Target: Bacteriocin-protection, YdeI or OmpD-Associated protein from Actinomycetes (possibly one domain of it).

Target sequence: MNEITARNAAEWEAWLAAHHDTTKEVWIRTAKKHSGIESIRPDEATEVALCFGWIDSHRRRVDETWFLQRYSPRRKGSHWSAANLTLAAQLIAAGRMRPAGLAEFTRAR

Starting antibody Fv, with VH and VL each numbered sequentially: VH: QVQLVQSGAEVKKPGSSVKVSCKASGYIDSIFIISWVRQAPGQGLEWMGRILVSYGVTNYAQKFQGRVTITADKSTSTAYMELSSLRSEDTAVYYCARNGPSGWSLLALGYWGQGTTVTVSS VL: QSVLTQPPSASGTPGQRVTISCSGSSSNIGRSNVNWYQQLPGTAPKLLIYDNNKRPRGVPDRFSGSKSGTSASLAISGLQSEDEADYYCAARDSSLYAQVFGGGIKLTVL

Backbone model:
């Protein structure tokens, strides 16, 4: 099971830039808010994942401090929620969408 | 062939607003983004903001936040830029520009309108 | 004052090679593609180079772009009188959440 940490969106973005087209999944070890540990927020992680055509799914509890959040490439023909379509449009307008994410968004239409 | 045609020149008083139109014609196959860029006399290019036309989602430069409103009518492929509370330093040529053909990154401004001169005089 | 820095002017003679620079930071050129625009006097800008080093159809191959780290360059070989124009680099800046243009550089062909 691939497991990584990311302190912020920039670290997660760098990992995806290097691995998004060759890796089937990754779990981000994420610190809970109350811990005080610098860790990427799940909503930030989902935004960045969408830029590369990746999507969040299952979450696993580790302990009082940590949980694991799964990310994987979006499968061809997968359903896009209204929330994810809206987020994708916002990322495009912001100039943040990468070619891989744009290809998945275009394919969904 | 892609063409962007803008509305005509305007002369405005300080404190008023201006609304410039930008009508796109030609092929529109993919994501359709209109950006607005201005150029004061003798000055460089200044990015104001953009709109993803099909969704109406905007992104504005911080300098113009609160004064600029970019809208679009997707049925006519027309974008609008409205700048309020005009001052003399808003005197400029205002350009609209569109993302390039499919396969280019969306931030490359592949097609430009002819420009609209807005003069703000007391 | 742009976060992308260009010298205010450059010059060359016909046939020479001229390099035009654009300096930025990790929040812009370091993370985003650079586009270059040519503006002839009295006209709208025209896209000259996109995505660091790619030429639109109709742009001569004597124009080339490159990017290294947080800097970008536009090279013009075989300089011609028609190349006399203003040249702007542009990139997205992640800290400003905006596109930014360099201040522009006036190229004079002597």

All structures and effects on binding described here come from a computer model, and none has been measured.

## Round 1: VL 31 and 92

Changing VL arginine 31 to phenylalanine and VL arginine 92 to tyrosine is predicted to diminish binding. In the starting design, which serves as the baseline, VL Arg31 in CDR-L1 forms a salt bridge with target Glu13. VL Arg92 in CDR-L3 hydrogen-bonds to the backbone of target Ala94 and lies against Gly95 and the like-charged Arg96. The model cannot place the variant reliably. Losing the arginines' polar contacts may be the cause, but the two effects cannot be separated here.

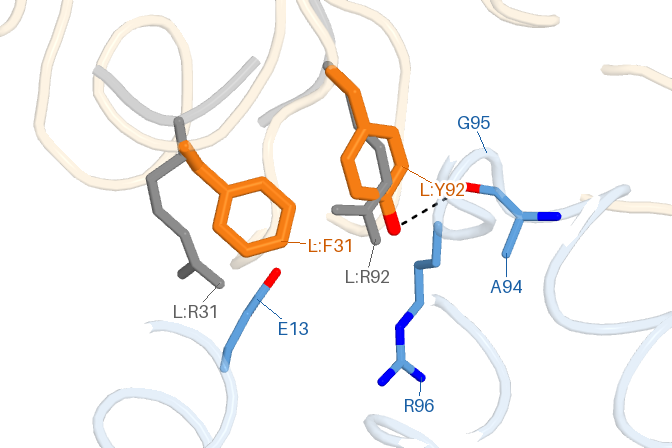
VL arginine 31 to phenylalanine and arginine 92 to tyrosine, with old side chains in gray, new ones in orange, and target Glu13, Ala94, Gly95 and Arg96 in blue. Throughout, dashed lines are the polar contacts of just the one model drawn; the discussion ignores those that don't recur across predictions.

## Round 2: VL 31

On its own, VL arginine 31 to asparagine ranks lower than the baseline. Asparagine is shorter and neutral, so it cannot keep the salt bridge to target Glu13. That loss is a plausible cost here and in round 1, although this variant's binding geometry is uncertain. VL Arg31 stays.

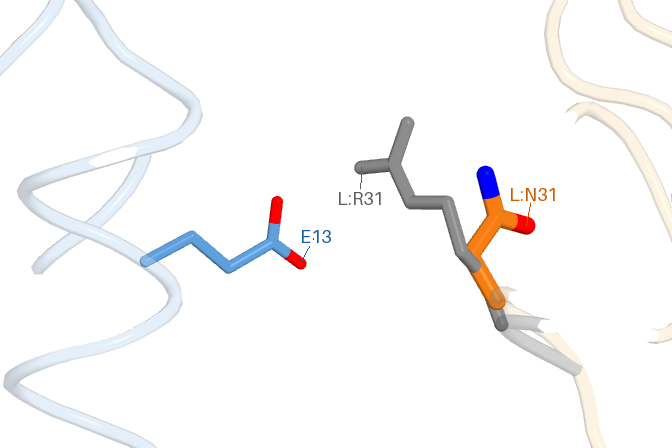
VL arginine 31 to asparagine, with target Glu13.

## Round 3: VH 33

The edit of VH isoleucine 33 to valine is predicted to destabilize the complex. This CDR-H1 isoleucine only grazes target Ile92, and valine is just one carbon smaller, yet the variant has no dependable docked structure. So light a contact does not explain the result, and the edit is dropped.

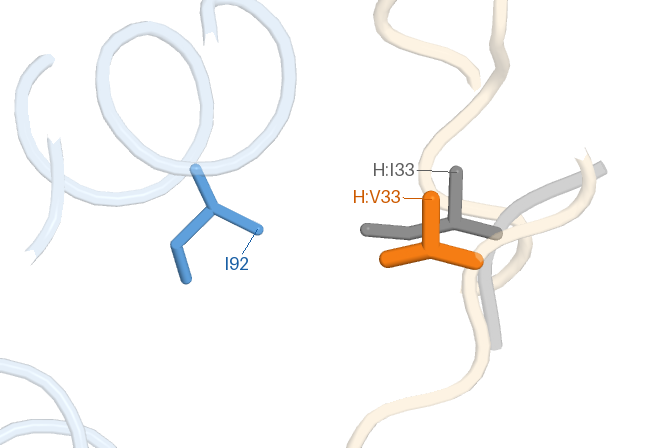
VH isoleucine 33 to valine, with target Ile92.

## Round 4: VH 52

With VH leucine 52 changed to phenylalanine, the design is less likely to bind, by the model. VH Leu52 in CDR-H2 rests against Ala89 and Ile92 on a target helix. Phenylalanine is also hydrophobic, but its large, flat ring may fit that surface poorly. The new contacts cannot be read with confidence, and leucine is retained.

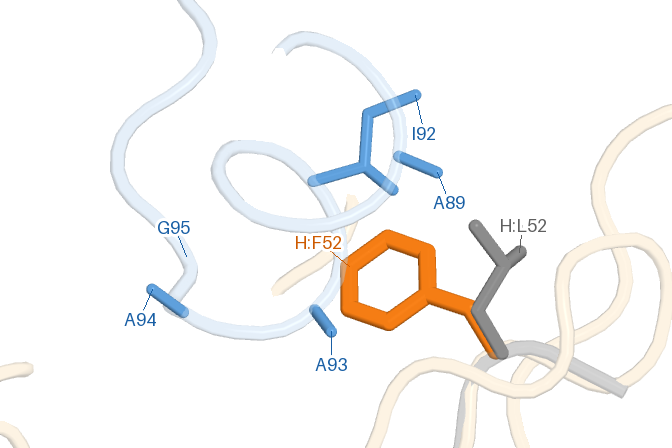
VH leucine 52 to phenylalanine, laid onto the baseline pose beside target Ala89, Ile92 and Ala93.

## Round 5: VH 52 and VL 92

Pairing VH leucine 52 to threonine with VL arginine 92 to threonine ranks lower, and the model settles on no clear binding mode. At VH 52, threonine offers less nonpolar surface to target Ala89 and Ile92. At VL 92, it is probably too short to reach the backbone of target Ala94. Either edit or both could be responsible, and neither is kept.

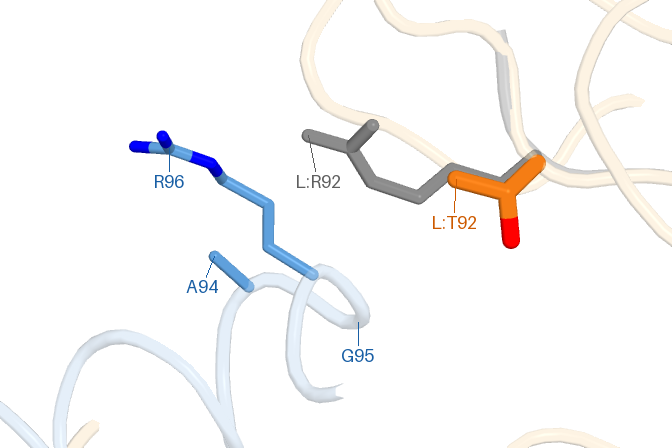
VL arginine 92 to threonine, laid onto the baseline pose beside target Ala94, Gly95 and Arg96.

## Round 6: VH 52 and 55

Together, VH leucine 52 to asparagine and VH tyrosine 55 to phenylalanine are predicted to diminish binding. Asparagine puts a polar amide where leucine meets the nonpolar target residues Ala89 and Ile92. VH Tyr55, also in CDR-H2, leans on target Ala89 and Phe105, and phenylalanine keeps its ring but lacks the hydroxyl. A polarity mismatch at VH 52 is plausible, though paired edits and an uncertain structure leave the cause open. The baseline stands.

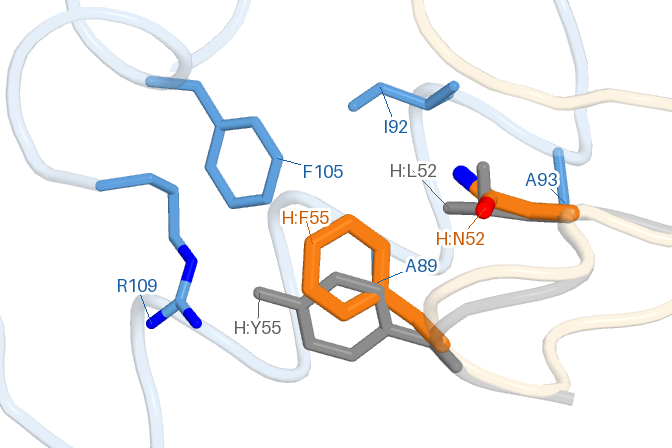
VH leucine 52 to asparagine and tyrosine 55 to phenylalanine, laid onto the baseline pose near target Ala89, Ile92 and Phe105.

## Round 7: VH 58

Changing VH threonine 58 to proline is predicted to destabilize the complex. The threonine makes only glancing contact with target Ala93, and the variant cannot be positioned reliably. Proline restricts the backbone and removes its amide hydrogen, so it may disturb the neighbouring CDR-H2 residues that meet the target. Threonine stays.

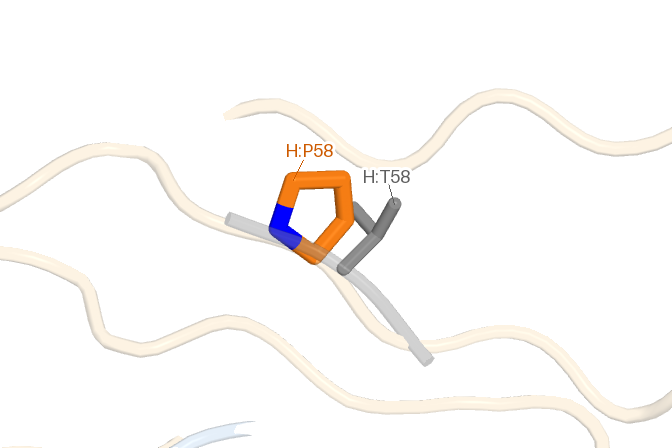
VH threonine 58 to proline, with no target residue close enough to be drawn.

## Round 8: VH 52 and 55

The combination of VH leucine 52 to isoleucine and VH tyrosine 55 to phenylalanine ranks lower and is set aside. The model gives no trustworthy picture of what becomes of the contacts with target Ala89, Ile92 and Phe105. Isoleucine matches leucine in size but branches nearer the backbone. Taken with rounds 4 to 6, this suggests that leucine's particular shape matters at VH 52, although the missing hydroxyl at VH 55 could also contribute.

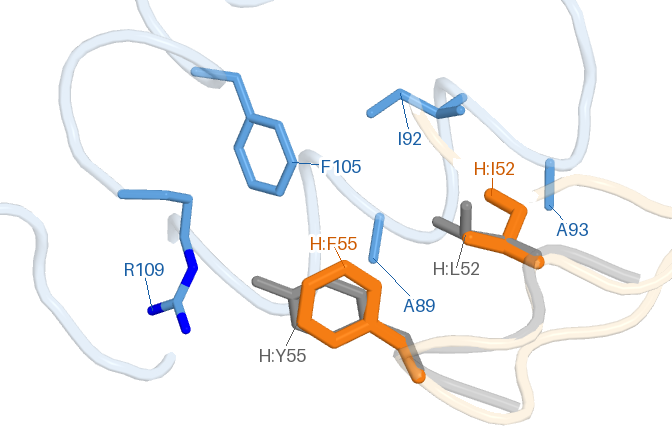
VH leucine 52 to isoleucine and tyrosine 55 to phenylalanine, laid onto the baseline pose near target Ala89, Ile92 and Phe105.

## Round 9: VH 57

The edit of VH valine 57 to alanine is predicted to boost binding. Valine at this CDR-H2 position touches target Ala89, Gln90 and Ala93, while alanine keeps Ala89 and Gln90 and gives up Ala93. The contacts alone do not explain the gain, but a smaller side chain may let the loop sit more comfortably against the helix. VH Ala57 enters the baseline.

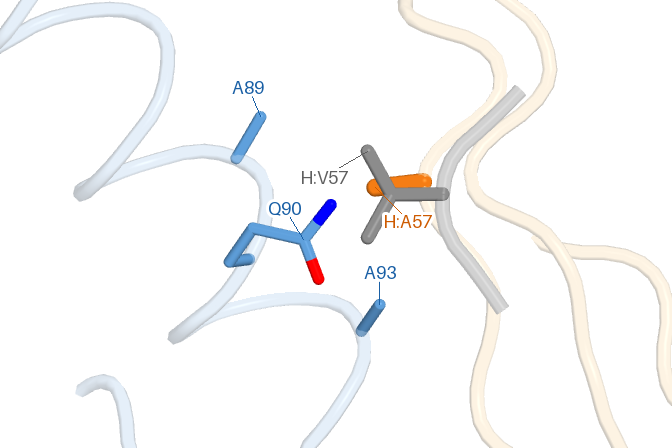
VH valine 57 to alanine, with target Ala89, Gln90 and Ala93.

## Round 10: VH 57

Changing VH alanine 57 to glutamine makes the design far less likely to bind, by the model. Alanine's compact contact with target Ala89 and Gln90 gives way to a poorly defined complex. Alanine outranks both valine and glutamine, which suggests that there is little room against this face of the helix. Alanine is kept.

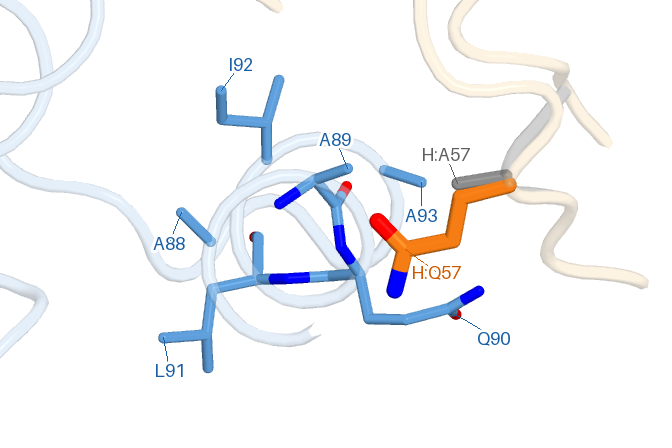
VH alanine 57 to glutamine, laid onto the baseline pose beside target residues Ala88 through Ala93.

## Round 11: VH 30

With VH serine 30 changed to glutamate, the design ranks about the same. The CDR-H1 serine brushes target Thr106, whereas glutamate lies against target Arg109. The charges are complementary, but any attraction may be offset by the cost of ordering a flexible side chain and stripping water from it. The edit is not carried forward.

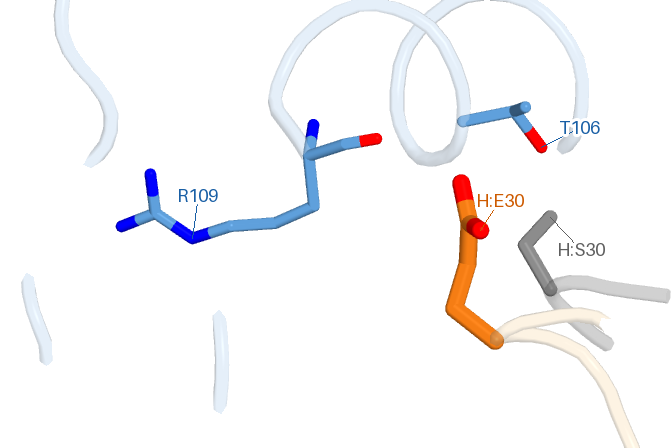
VH serine 30 to glutamate, with target Thr106 and Arg109.

## Round 12: VL 92

Taken alone, VL arginine 92 to valine is predicted to destabilize the complex severely. Arginine hydrogen-bonds to the backbone of target Ala94 and rests on Gly95. Valine's short, nonpolar side chain cannot make that bond, and the model finds no convincing arrangement for the variant. Arginine's reach and hydrogen bonding appear to matter, a reading that also fits the tyrosine and threonine variants of rounds 1 and 5. VL Arg92 remains.

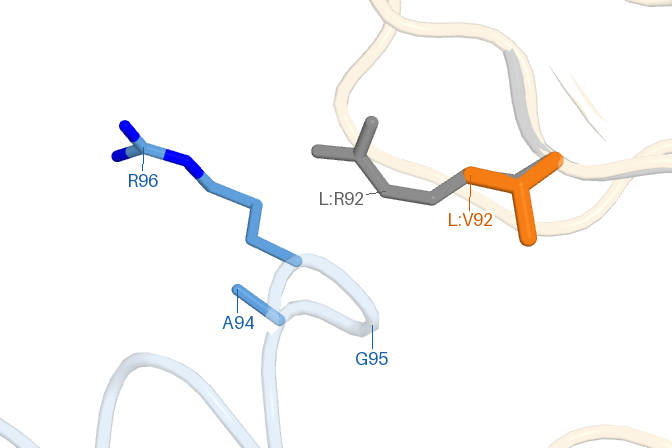
VL arginine 92 to valine, laid onto the baseline pose beside target Ala94, Gly95 and Arg96.

## Round 13: VH 106

Changing VH leucine 106 to tyrosine is predicted to boost binding greatly. Leucine at this CDR-H3 position contacts only target Leu102. Tyrosine keeps that contact, adds target Ile92, Gly95 and Met97, and hydrogen-bonds to the backbone of Gly95 and Met97.

The likely explanation is that tyrosine suits both parts of the site: its ring covers nonpolar side chains from the helices, while its hydroxyl can pair with backbone groups in the loop between them. VH Tyr106 joins the baseline.

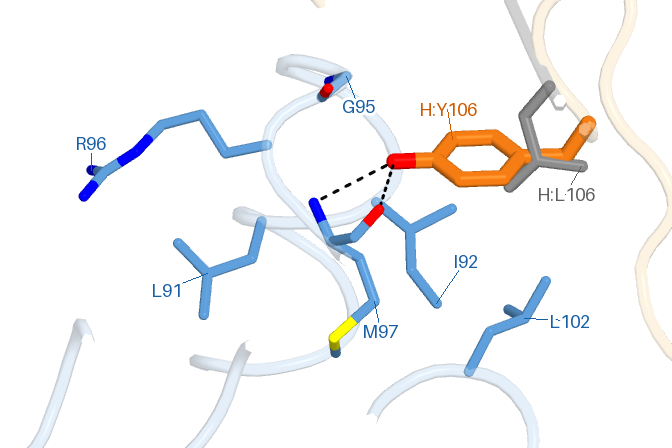
VH leucine 106 to tyrosine, with target Ile92, Gly95, Met97 and Leu102.

## Round 14: VH 103 and VL 32

Together, VH glycine 103 to isoleucine and VL serine 32 to asparagine are predicted to stabilize the complex. The CDR-H3 glycine has no consistent target contact, and isoleucine only skims target Leu102 and Thr106. VL 32 in CDR-L1 makes no lasting contact before or after.

The firmer new contacts appear elsewhere: VH Ile31 meets target Thr106, and VH Trp104 settles against target Leu102 and Ala103. Replacing a flexible glycine may steady CDR-H3 and position the adjacent tryptophan, but neither edit is tested alone, so neither can take the credit. Both are carried forward.

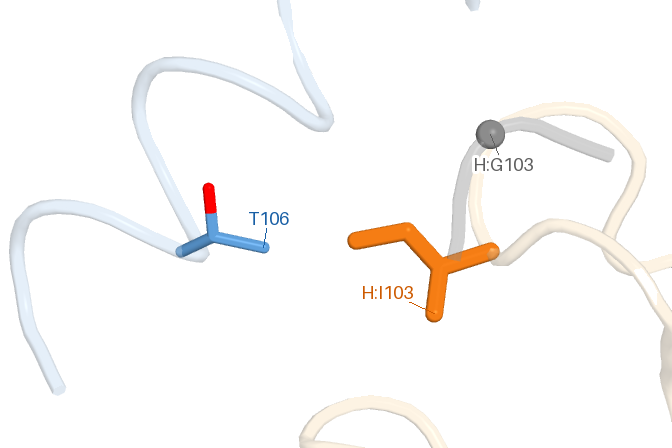
VH glycine 103 to isoleucine, with the previous binder laid onto the new pose beside target Thr106.

## Round 15: VH 50

The edit of VH arginine 50 to asparagine leaves predicted binding essentially unchanged. This CDR-H2 arginine lies against target Ala93 and hydrogen-bonds to the backbone of Ala93 and Ala94. Asparagine retains only the bond to Ala93, which suggests that the other contacts are dispensable in this setting. The baseline keeps arginine.

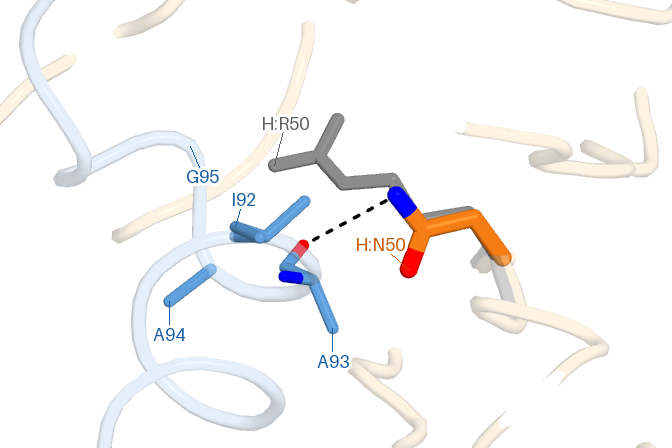
VH arginine 50 to asparagine, with target Ile92, Ala93, Ala94 and Gly95.

## Resulting design

The best design overall is the one from round 14, which ranks far higher than the start. It carries VH valine 57 to alanine, VH glycine 103 to isoleucine, VH leucine 106 to tyrosine and VL serine 32 to asparagine, and its interface is modelled with confidence.

Final sequence: VH: QVQLVQSGAEVKKPGSSVKVSCKASGYIDSIFIISWVRQAPGQGLEWMGRILVSYGATNYAQKFQGRVTITADKSTSTAYMELSSLRSEDTAVYYCARNGPSIWSYLALGYWGQGTTVTVSS VL: QSVLTQPPSASGTPGQRVTISCSGSSSNIGRNNVNWYQQLPGTAPKLLIYDNNKRPRGVPDRFSGSKSGTSASLAISGLQSEDEADYYCAARDSSLYAQVFGGGIKLTVL

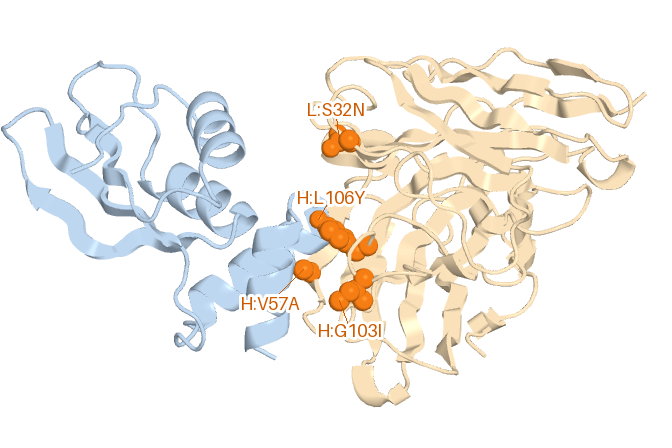
The whole final complex, with the target in pale blue, the binder in pale orange and the side chains that differ from the start as orange spheres.

## What the predictions favor

The predictions favor a binder that covers the largely nonpolar helical surface from target Ala89 to Thr106 and hydrogen-bonds to the backbone at Ala93, Ala94, Gly95 and Met97. Tyrosine at VH 106 does both and gives the largest predicted gain. Arginine is preferred at VL 92 despite the nearby target Arg96, while VH 50 accepts either arginine or asparagine as a backbone partner.

Against the helix bearing target Ala89, the model prefers leucine at VH 52 and a small alanine at VH 57. VH Ile31, Tyr55, Asn59, Trp104 and Leu107 supply the remaining packing, and VH Ile103 and VL Asn32 are favored as a pair.

The predictions argue against larger side chains at VH 57, proline at VH 58, valine at VH 33 and the tested replacements of VH Leu52 and VL Arg92. Replacing VL Arg31 is also disfavored in the starting design, although its salt bridge is not among the final design's modelled contacts.